The target was a bacterial MIP18 family-like domain-containing protein.

Target sequence: MIEQEQILDALRAVYDPEVPINIVDLGLIYGVEVTADGDVTVRMTMTAPQCPMSGYLLQQAEQGVRTVAGVRNVQVDLVFDPPWEPSMIKEDALKSAGIVTDTPADPAGGDYSTEK

Starting minibinder sequence: SNEEEERAYRKILRMMERLLKRARRKEVRRIIRDIIRYMRRNPKLNPFEALKLLVEGIVMIRRERAQQ

Folding the sequences together gives this model.
């Protein structure tokens, strides 16, 4: 059985190309529905209407969801009701933006004596 | 977490300053400049609230480009 949180976790790997925050923490995901058969529907928005990046983000979201074991069909619906607002940004966004980290921004595990 | 919060705040402020350079319309530049002044005067601002201001600035520039 596929849980909504498994789908949300897959979506957390998808980032807005200009805002360094994943689309879940940015508040772009309005809903996730999963059937017993493994059919997934994602309702998703953009930070602005008529965003030229919408096709890219929809495709990335679809492909991310398709990586979850047991997923059969994926439909990502672009919706604008309600319109996106900055208040929809999740508190975890600081971590996903690399601004507040669990570790000192060290992607390679090297020894960093100072931070920038 | 005071030191971590200060670091996060300064990083967001630097990102706002970079964003100002990308704004083309006078009104958008003024709004971003006013946000920067507000952040400088309020160094105790919650970093999450500062991040929301940064994203607002990015969205304003995104809308600016879409309306050309």
């Amino acid at each position: 059985m596929i849980e909504q949180e498994q789908i949300l976790d897959a979506l957390r790997a998808v980032y807005d190309p200009e805002v360094p925050i994943n689309i879940v923490d940015l508040g772009l995901i309005y809903g996730v529905e999963v059937t017993a058969d493994g059919d997934v529907t994602v309702r998703m928005t953009m930070t602005a209407p008529q965003c030229p990046m919408s096709g890219y983000l929809l495709q990335q979201a679809e492909q991310g969801v398709r990586t979850v074991a047991g997923v059969r069909n994926v439909q990502v619906d672009l919706v604008f009701d309600p319109p996106w607002e900055p208040s929809m940004i999740k508190e975890d966004a600081l971590k996903s933006a690399g601004i507040v980290t669990d570790t000192p921004a060290d992607p390679a595990g090297g020894d960093y004596s100072t931070e920038k | 977490s005071n030191e971590e919060e200060e670091r996060a705040y300064r990083k967001i402020l630097r990102m706002m300053e970079r964003l100002l350079k990308r704004a083309r319309r006078k009104e958008v530049r003024r709004i971003i400049r006013d946000i920067i002044r507000y952040m400088r005067r309020n160094p105790k601002l919650n970093p999450f609230e500062a991040l929301k201001l940064l994203v607002e600035g990015i969205v304003m520039i995104r809308r600016e480009r879409a309306q050309q």

All structures and changes in binding described here were computed predictions, not laboratory measurements.

The first design made three edits to the starting binder, which served as the reference: A to F at position 8, L to Q at position 51 and E to Y at position 56. It ranked far worse, and the model could not place it reliably. Binder L51 had rested against target I21, A93 and L94, a hydrophobic patch probably ill suited to glutamine. The larger side chains at 8 and 56 may also have crowded target I99 and P86.

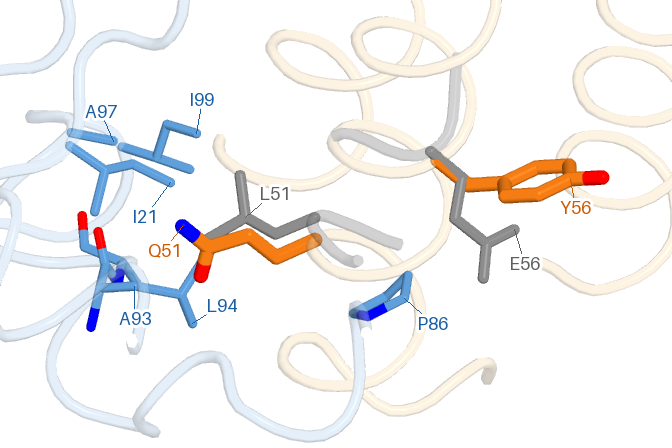
L to Q at position 51 and E to Y at position 56, overlaid on the earlier pose, with old side chains gray, new ones orange and target residues, including I21, P86 and L94, blue. In every panel, a dashed line is a polar contact in that particular model; some don't hold up in repeat predictions, and the text doesn't count them.

Changing I to M at position 58 and I to V at position 61 was predicted to stabilize the complex. Binder I58 had touched target V19, whereas the longer, flexible methionine also reached P20, and binder V55 gained contact with V19. Position 61 made no lasting target contact, so M58 was the likelier contributor. This design became the reference.

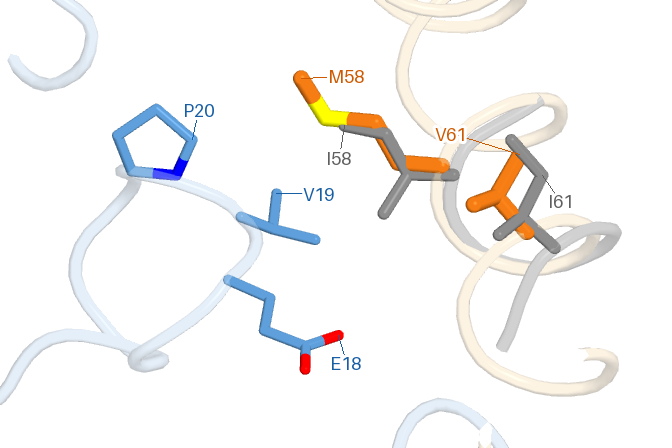
I to M at position 58 and I to V at position 61, with target E18, V19 and P20.

With L to R at position 51, R to Y at position 62 and R to N at position 63, the binder was far less likely to bind, by the model. No dependable pose emerged. Arginine brought a charge to the hydrophobic patch, while tyrosine could not reproduce the salt bridge from binder R62 to target D16. Binder R63 had only grazed target A48.

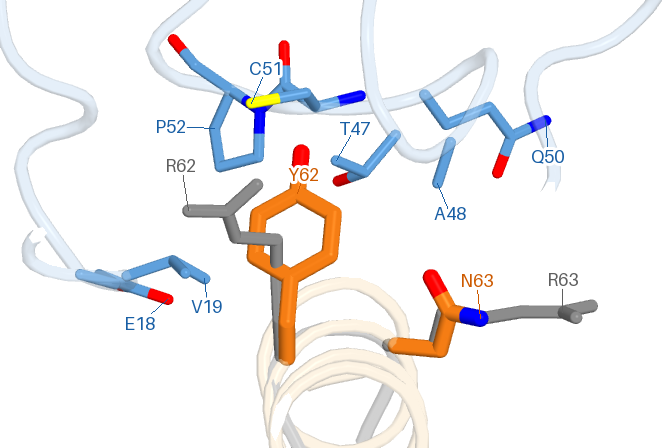
R to Y at position 62 and R to N at position 63, overlaid on the earlier pose near target E18, T47 and A48.

A design carrying V to F at position 55 and M to K at position 58 ranked far worse, and its placement was uncertain. Both original residues had covered target V19, with V55 also meeting target W84 and I89. The ring may have been too bulky there, and lysine's charge costly to bury.

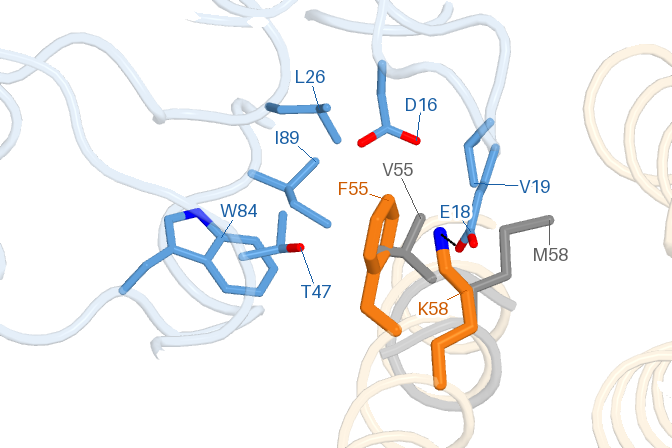
V to F at position 55 and M to K at position 58, with target V19, W84 and I89.

The edits I to V at position 12, F to R at position 48 and R to N at position 65 were predicted to destabilize the complex greatly. In the reference, binder I12 met target I99, F48 lay across target I89, K90 and E91, and R65 paired with target E18. All three interactions were at risk, but without a reliable pose their roles remained unclear.

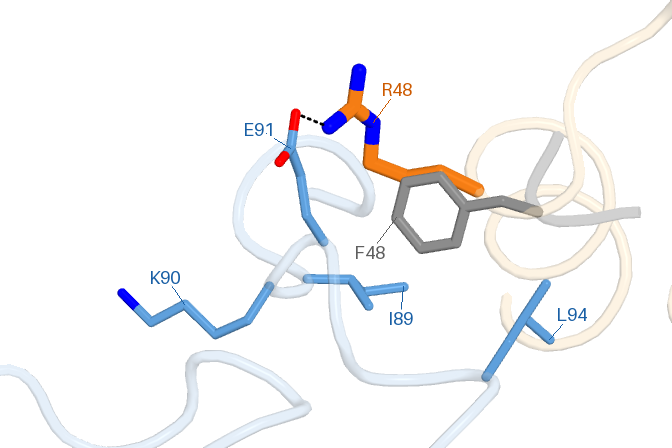
F to R at position 48, with target I89, K90 and E91.

Next came M to A at position 16, N to S at position 46 and R to I at position 63, which together ranked better. Isoleucine settled against target A48, a small nonpolar residue that arginine had only brushed. Positions 16 and 46 had no persistent target contacts, although they could have acted through the binder's fold. All three edits entered the reference.

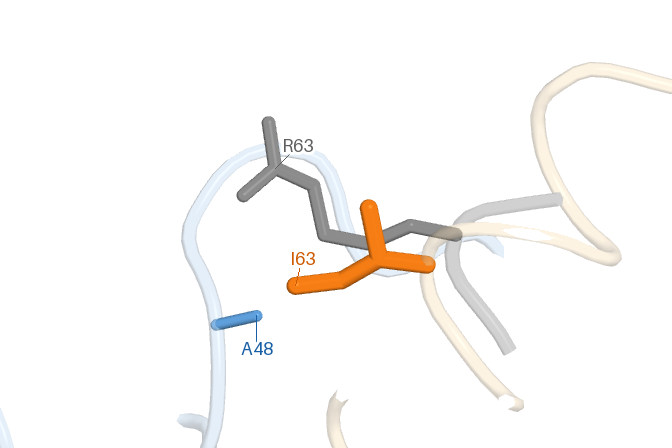
R to I at position 63, beside target A48.

After E to N at position 4 and F to Q at position 48, the binder was predicted to bind far more weakly. Glutamine hydrogen-bonded to the backbone of target I89 and K90, apparently a poor exchange for nonpolar packing. Binder M58 also lost target P20, and R65 lost its salt bridge to target E18. Position 4 had no stable contact in either form.

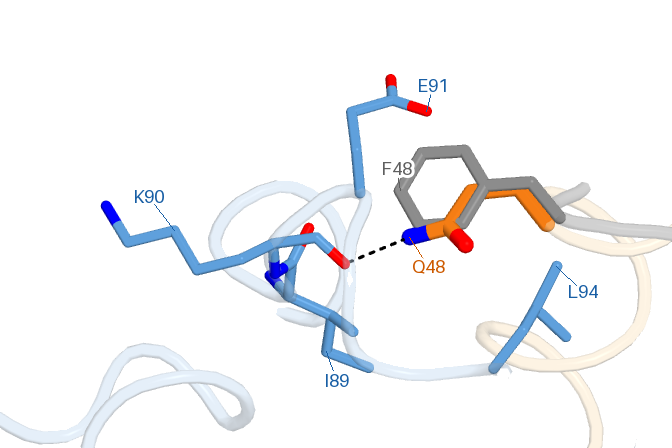
F to Q at position 48, with target I89, K90 and E91.

Pairing S to T at position 1 with F to S at position 48 gave a design that ranked far worse. Position 1 did not engage the target. Serine formed a hydrogen bond to target E91 but was probably too small and polar to replace the ring's packing along target I89 to E91.

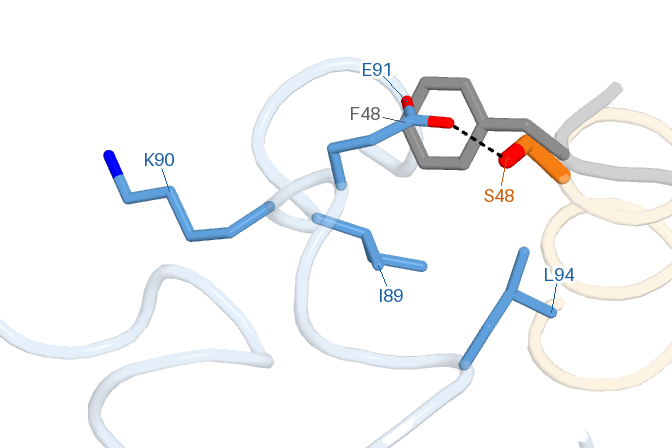
F to S at position 48, with target I89, K90 and E91.

The combination of A to V at position 8, M to I at position 58 and R to W at position 62 made binding far less likely, by the model, and left the pose unresolved. Binder R62 had formed salt bridges with target D16 and E18 and a hydrogen bond to T47, a network that neutral tryptophan could not maintain. That seemed the likeliest cause, since I58 had been tolerated at the start and A8 only skimmed target I99 and V100.

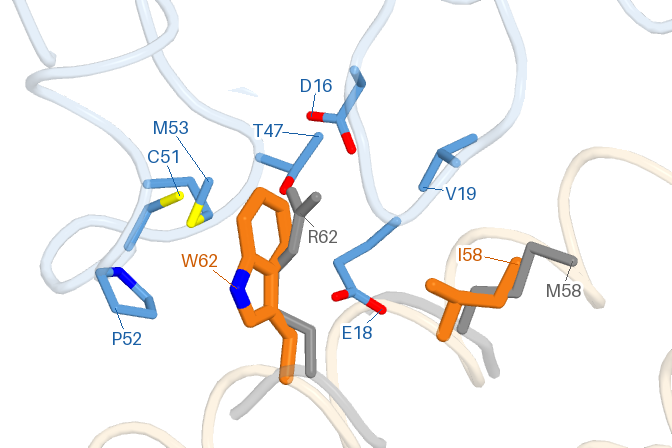
R to W at position 62 and M to I at position 58, with target D16, E18, V19 and T47.

Another design, with F to A at position 48 and I to R at position 63, ranked far worse and could not be positioned with confidence. Alanine removed the ring that had covered target I89 to E91. Arginine had been tolerated beside target A48 in earlier references, so suspicion fell mainly on binder position 48.

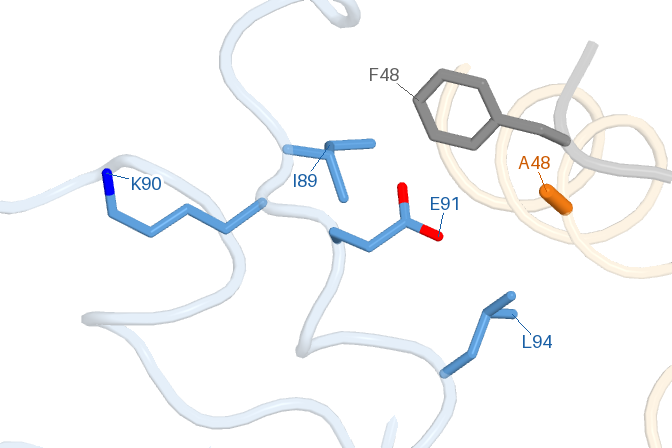
F to A at position 48, with target I89, K90 and E91.

For F to P at position 48, L to E at position 51 and A to V at position 66, the model predicted a much less stable complex, with no trustworthy pose. Proline gave up the ring's reach, and glutamate brought a charge toward target I21, A93 and L94. Valine added bulk where binder A66 had met target P52. Any of these could have contributed.

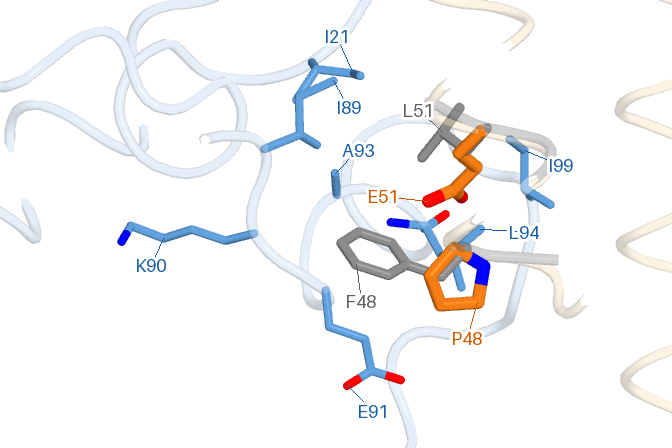
L to E at position 51 and F to P at position 48, overlaid on the earlier pose near target I21, E91 and L94.

The design with F to L at position 48 and L to F at position 51 ranked worse. Binder L48 touched target E91 and L94 but not I89 or K90, while F51 kept leucine's partners and added target A97 and I99. Binder P47 lost target L94 and R62 lost target C51, suggesting that the altered side chains had shifted the fit.

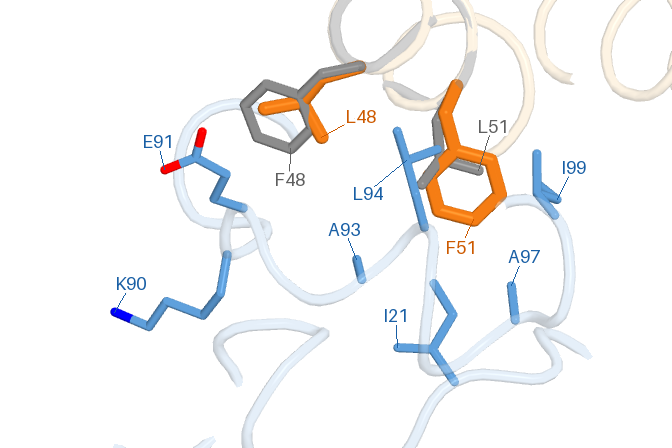
L to F at position 51 and F to L at position 48, with target I21, E91, L94 and A97.

Combining L to F at position 51, K to R at position 52 and I to E at position 63 was predicted to weaken binding greatly. F51 again reached target A97 and I99, and binder P47 again lost target L94. R52 traded target P86 for S87, and E63 set a charge against nonpolar target A48. New contacts from binder E4 to the target T101 backbone and from F48 to target L94 evidently did not compensate.

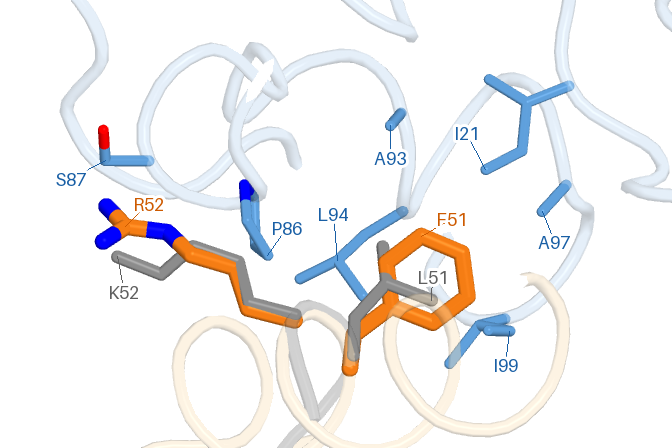
L to F at position 51 and K to R at position 52, with target I21, P86, S87 and L94.

With E to W at position 4 and L to V at position 51, the design ranked far worse. Tryptophan found target V100, but valine kept only target L94, losing I21 and A93, and binder V55 lost target V19. Valine appeared too short to fill the patch.

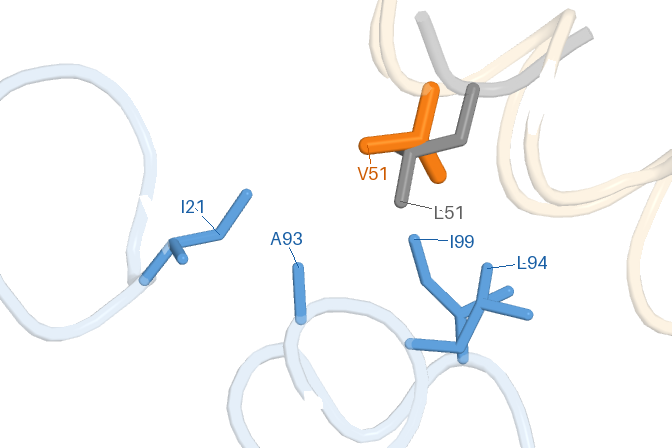
L to V at position 51, with target I21, A93 and L94.

Changing E to L at position 4 and R to T at position 65 left the ranking essentially unchanged, and the reference was kept. The salt bridge from binder R65 to target E18 disappeared, as did contact between binder M15 and target I99, while L4 met target D102 and P47 met target T101. Either the losses mattered little or the gains offset them.

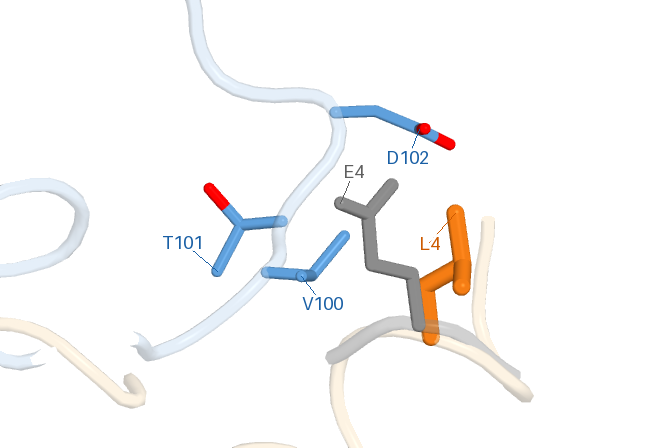
E to L at position 4, with target V100, T101 and D102.

A binder bearing E to I at position 4 and P to E at position 47 was less likely to bind, by the model. I4 made no lasting contact and E47 still touched target L94, so the contacts did not explain the result. Proline may have better suited the start of the binder's third helix.

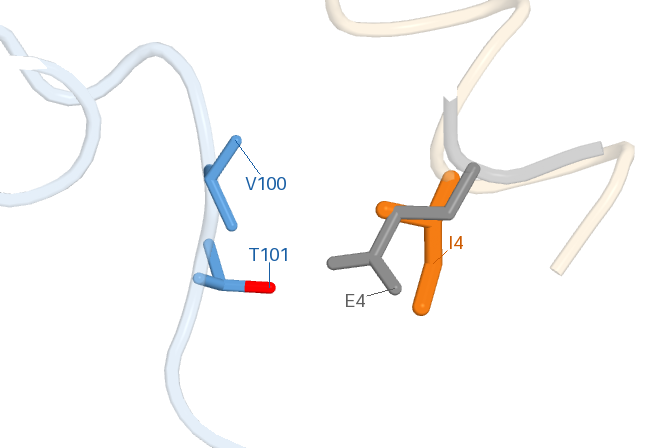
E to I at position 4, with target V100 and T101.

Together, V to W at position 55, R to K at position 62 and I to Y at position 63 ranked far worse and yielded no credible pose. The large rings may have crowded target V19, W84 and A48. Lysine preserved the charge but lacked arginine's broad hydrogen-bonding group, which had spanned target D16, E18 and T47.

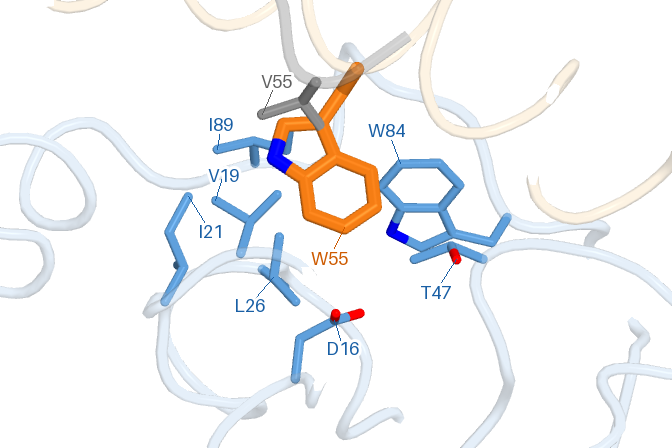
V to W at position 55, with target V19, W84 and I89.

The design with Y to L at position 9 and F to L at position 48 was predicted to bind more tightly and became the reference. L48 retained only target E91, binder K52 gained target S87, and position 9 had no steady partner, so the contacts gave no clear reason. Leucine was nonetheless acceptable at 48, which pointed to F51 as the likelier liability when those two had been combined.

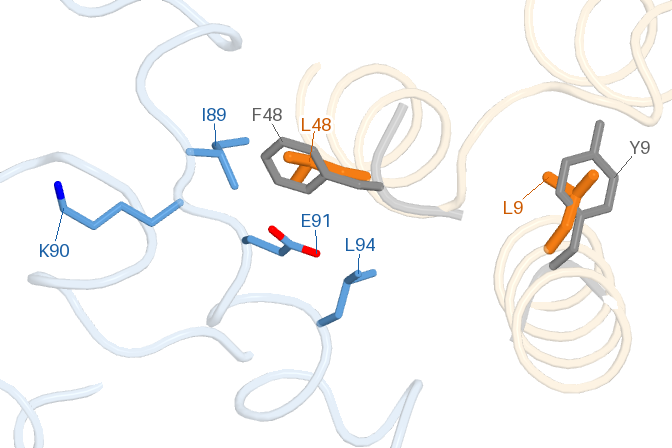
F to L at position 48 and Y to L at position 9, with target I89, E91 and L94.

Introducing L to T at position 19 and G to A at position 57 made no appreciable difference to predicted binding. Neither position consistently touched the target before or after, and the edits were not carried forward.

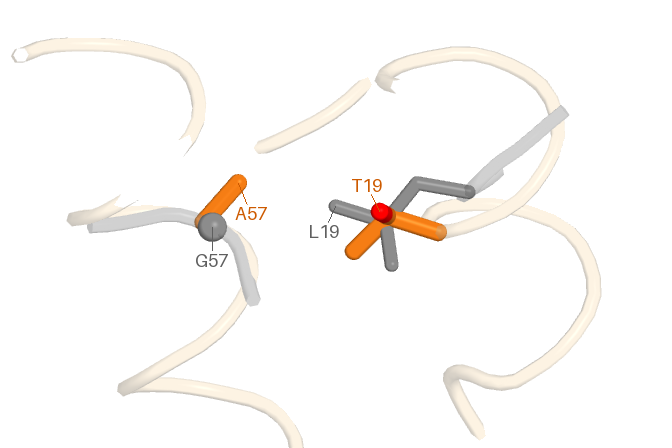
L to T at position 19 and G to A at position 57, with no target residue near enough to be drawn.

The best design overall was the last reference, which ranked far better than the start and had a confidently predicted interface. Its new residues were L9, A16, S46, L48, M58, V61 and I63.

Final sequence: SNEEEERALRKILRMAERLLKRARRKEVRRIIRDIIRYMRRNPKLSPLEALKLLVEGMVMVRIERAQQ

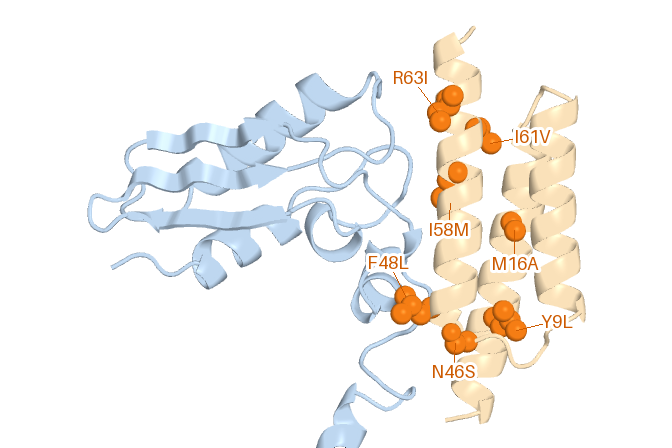
The whole final complex, with the target pale blue, the binder pale orange and side chains that differ from the start as orange spheres.

The predictions favored an interface carried by the binder's third helix, supported by K11, I12 and M15 against target I99. They favored medium-sized nonpolar side chains: leucine at 51 against target I21, A93 and L94, valine at 55 against target V19, W84 and I89, methionine at 58 over target V19 and P20, and isoleucine at 63 on target A48. Leucine or phenylalanine suited position 48, beside target E91, and proline suited 47. Arginine was preferred at 62, facing target D16, E18 and T47, whereas the R65 salt bridge appeared replaceable.

The predictions disfavored small or polar residues at 48, polar, shorter or aromatic residues at 51, aromatic rings at 55, charge at 58 and any tested replacement of R62. Because every design combined edits, these preferences remained inferences.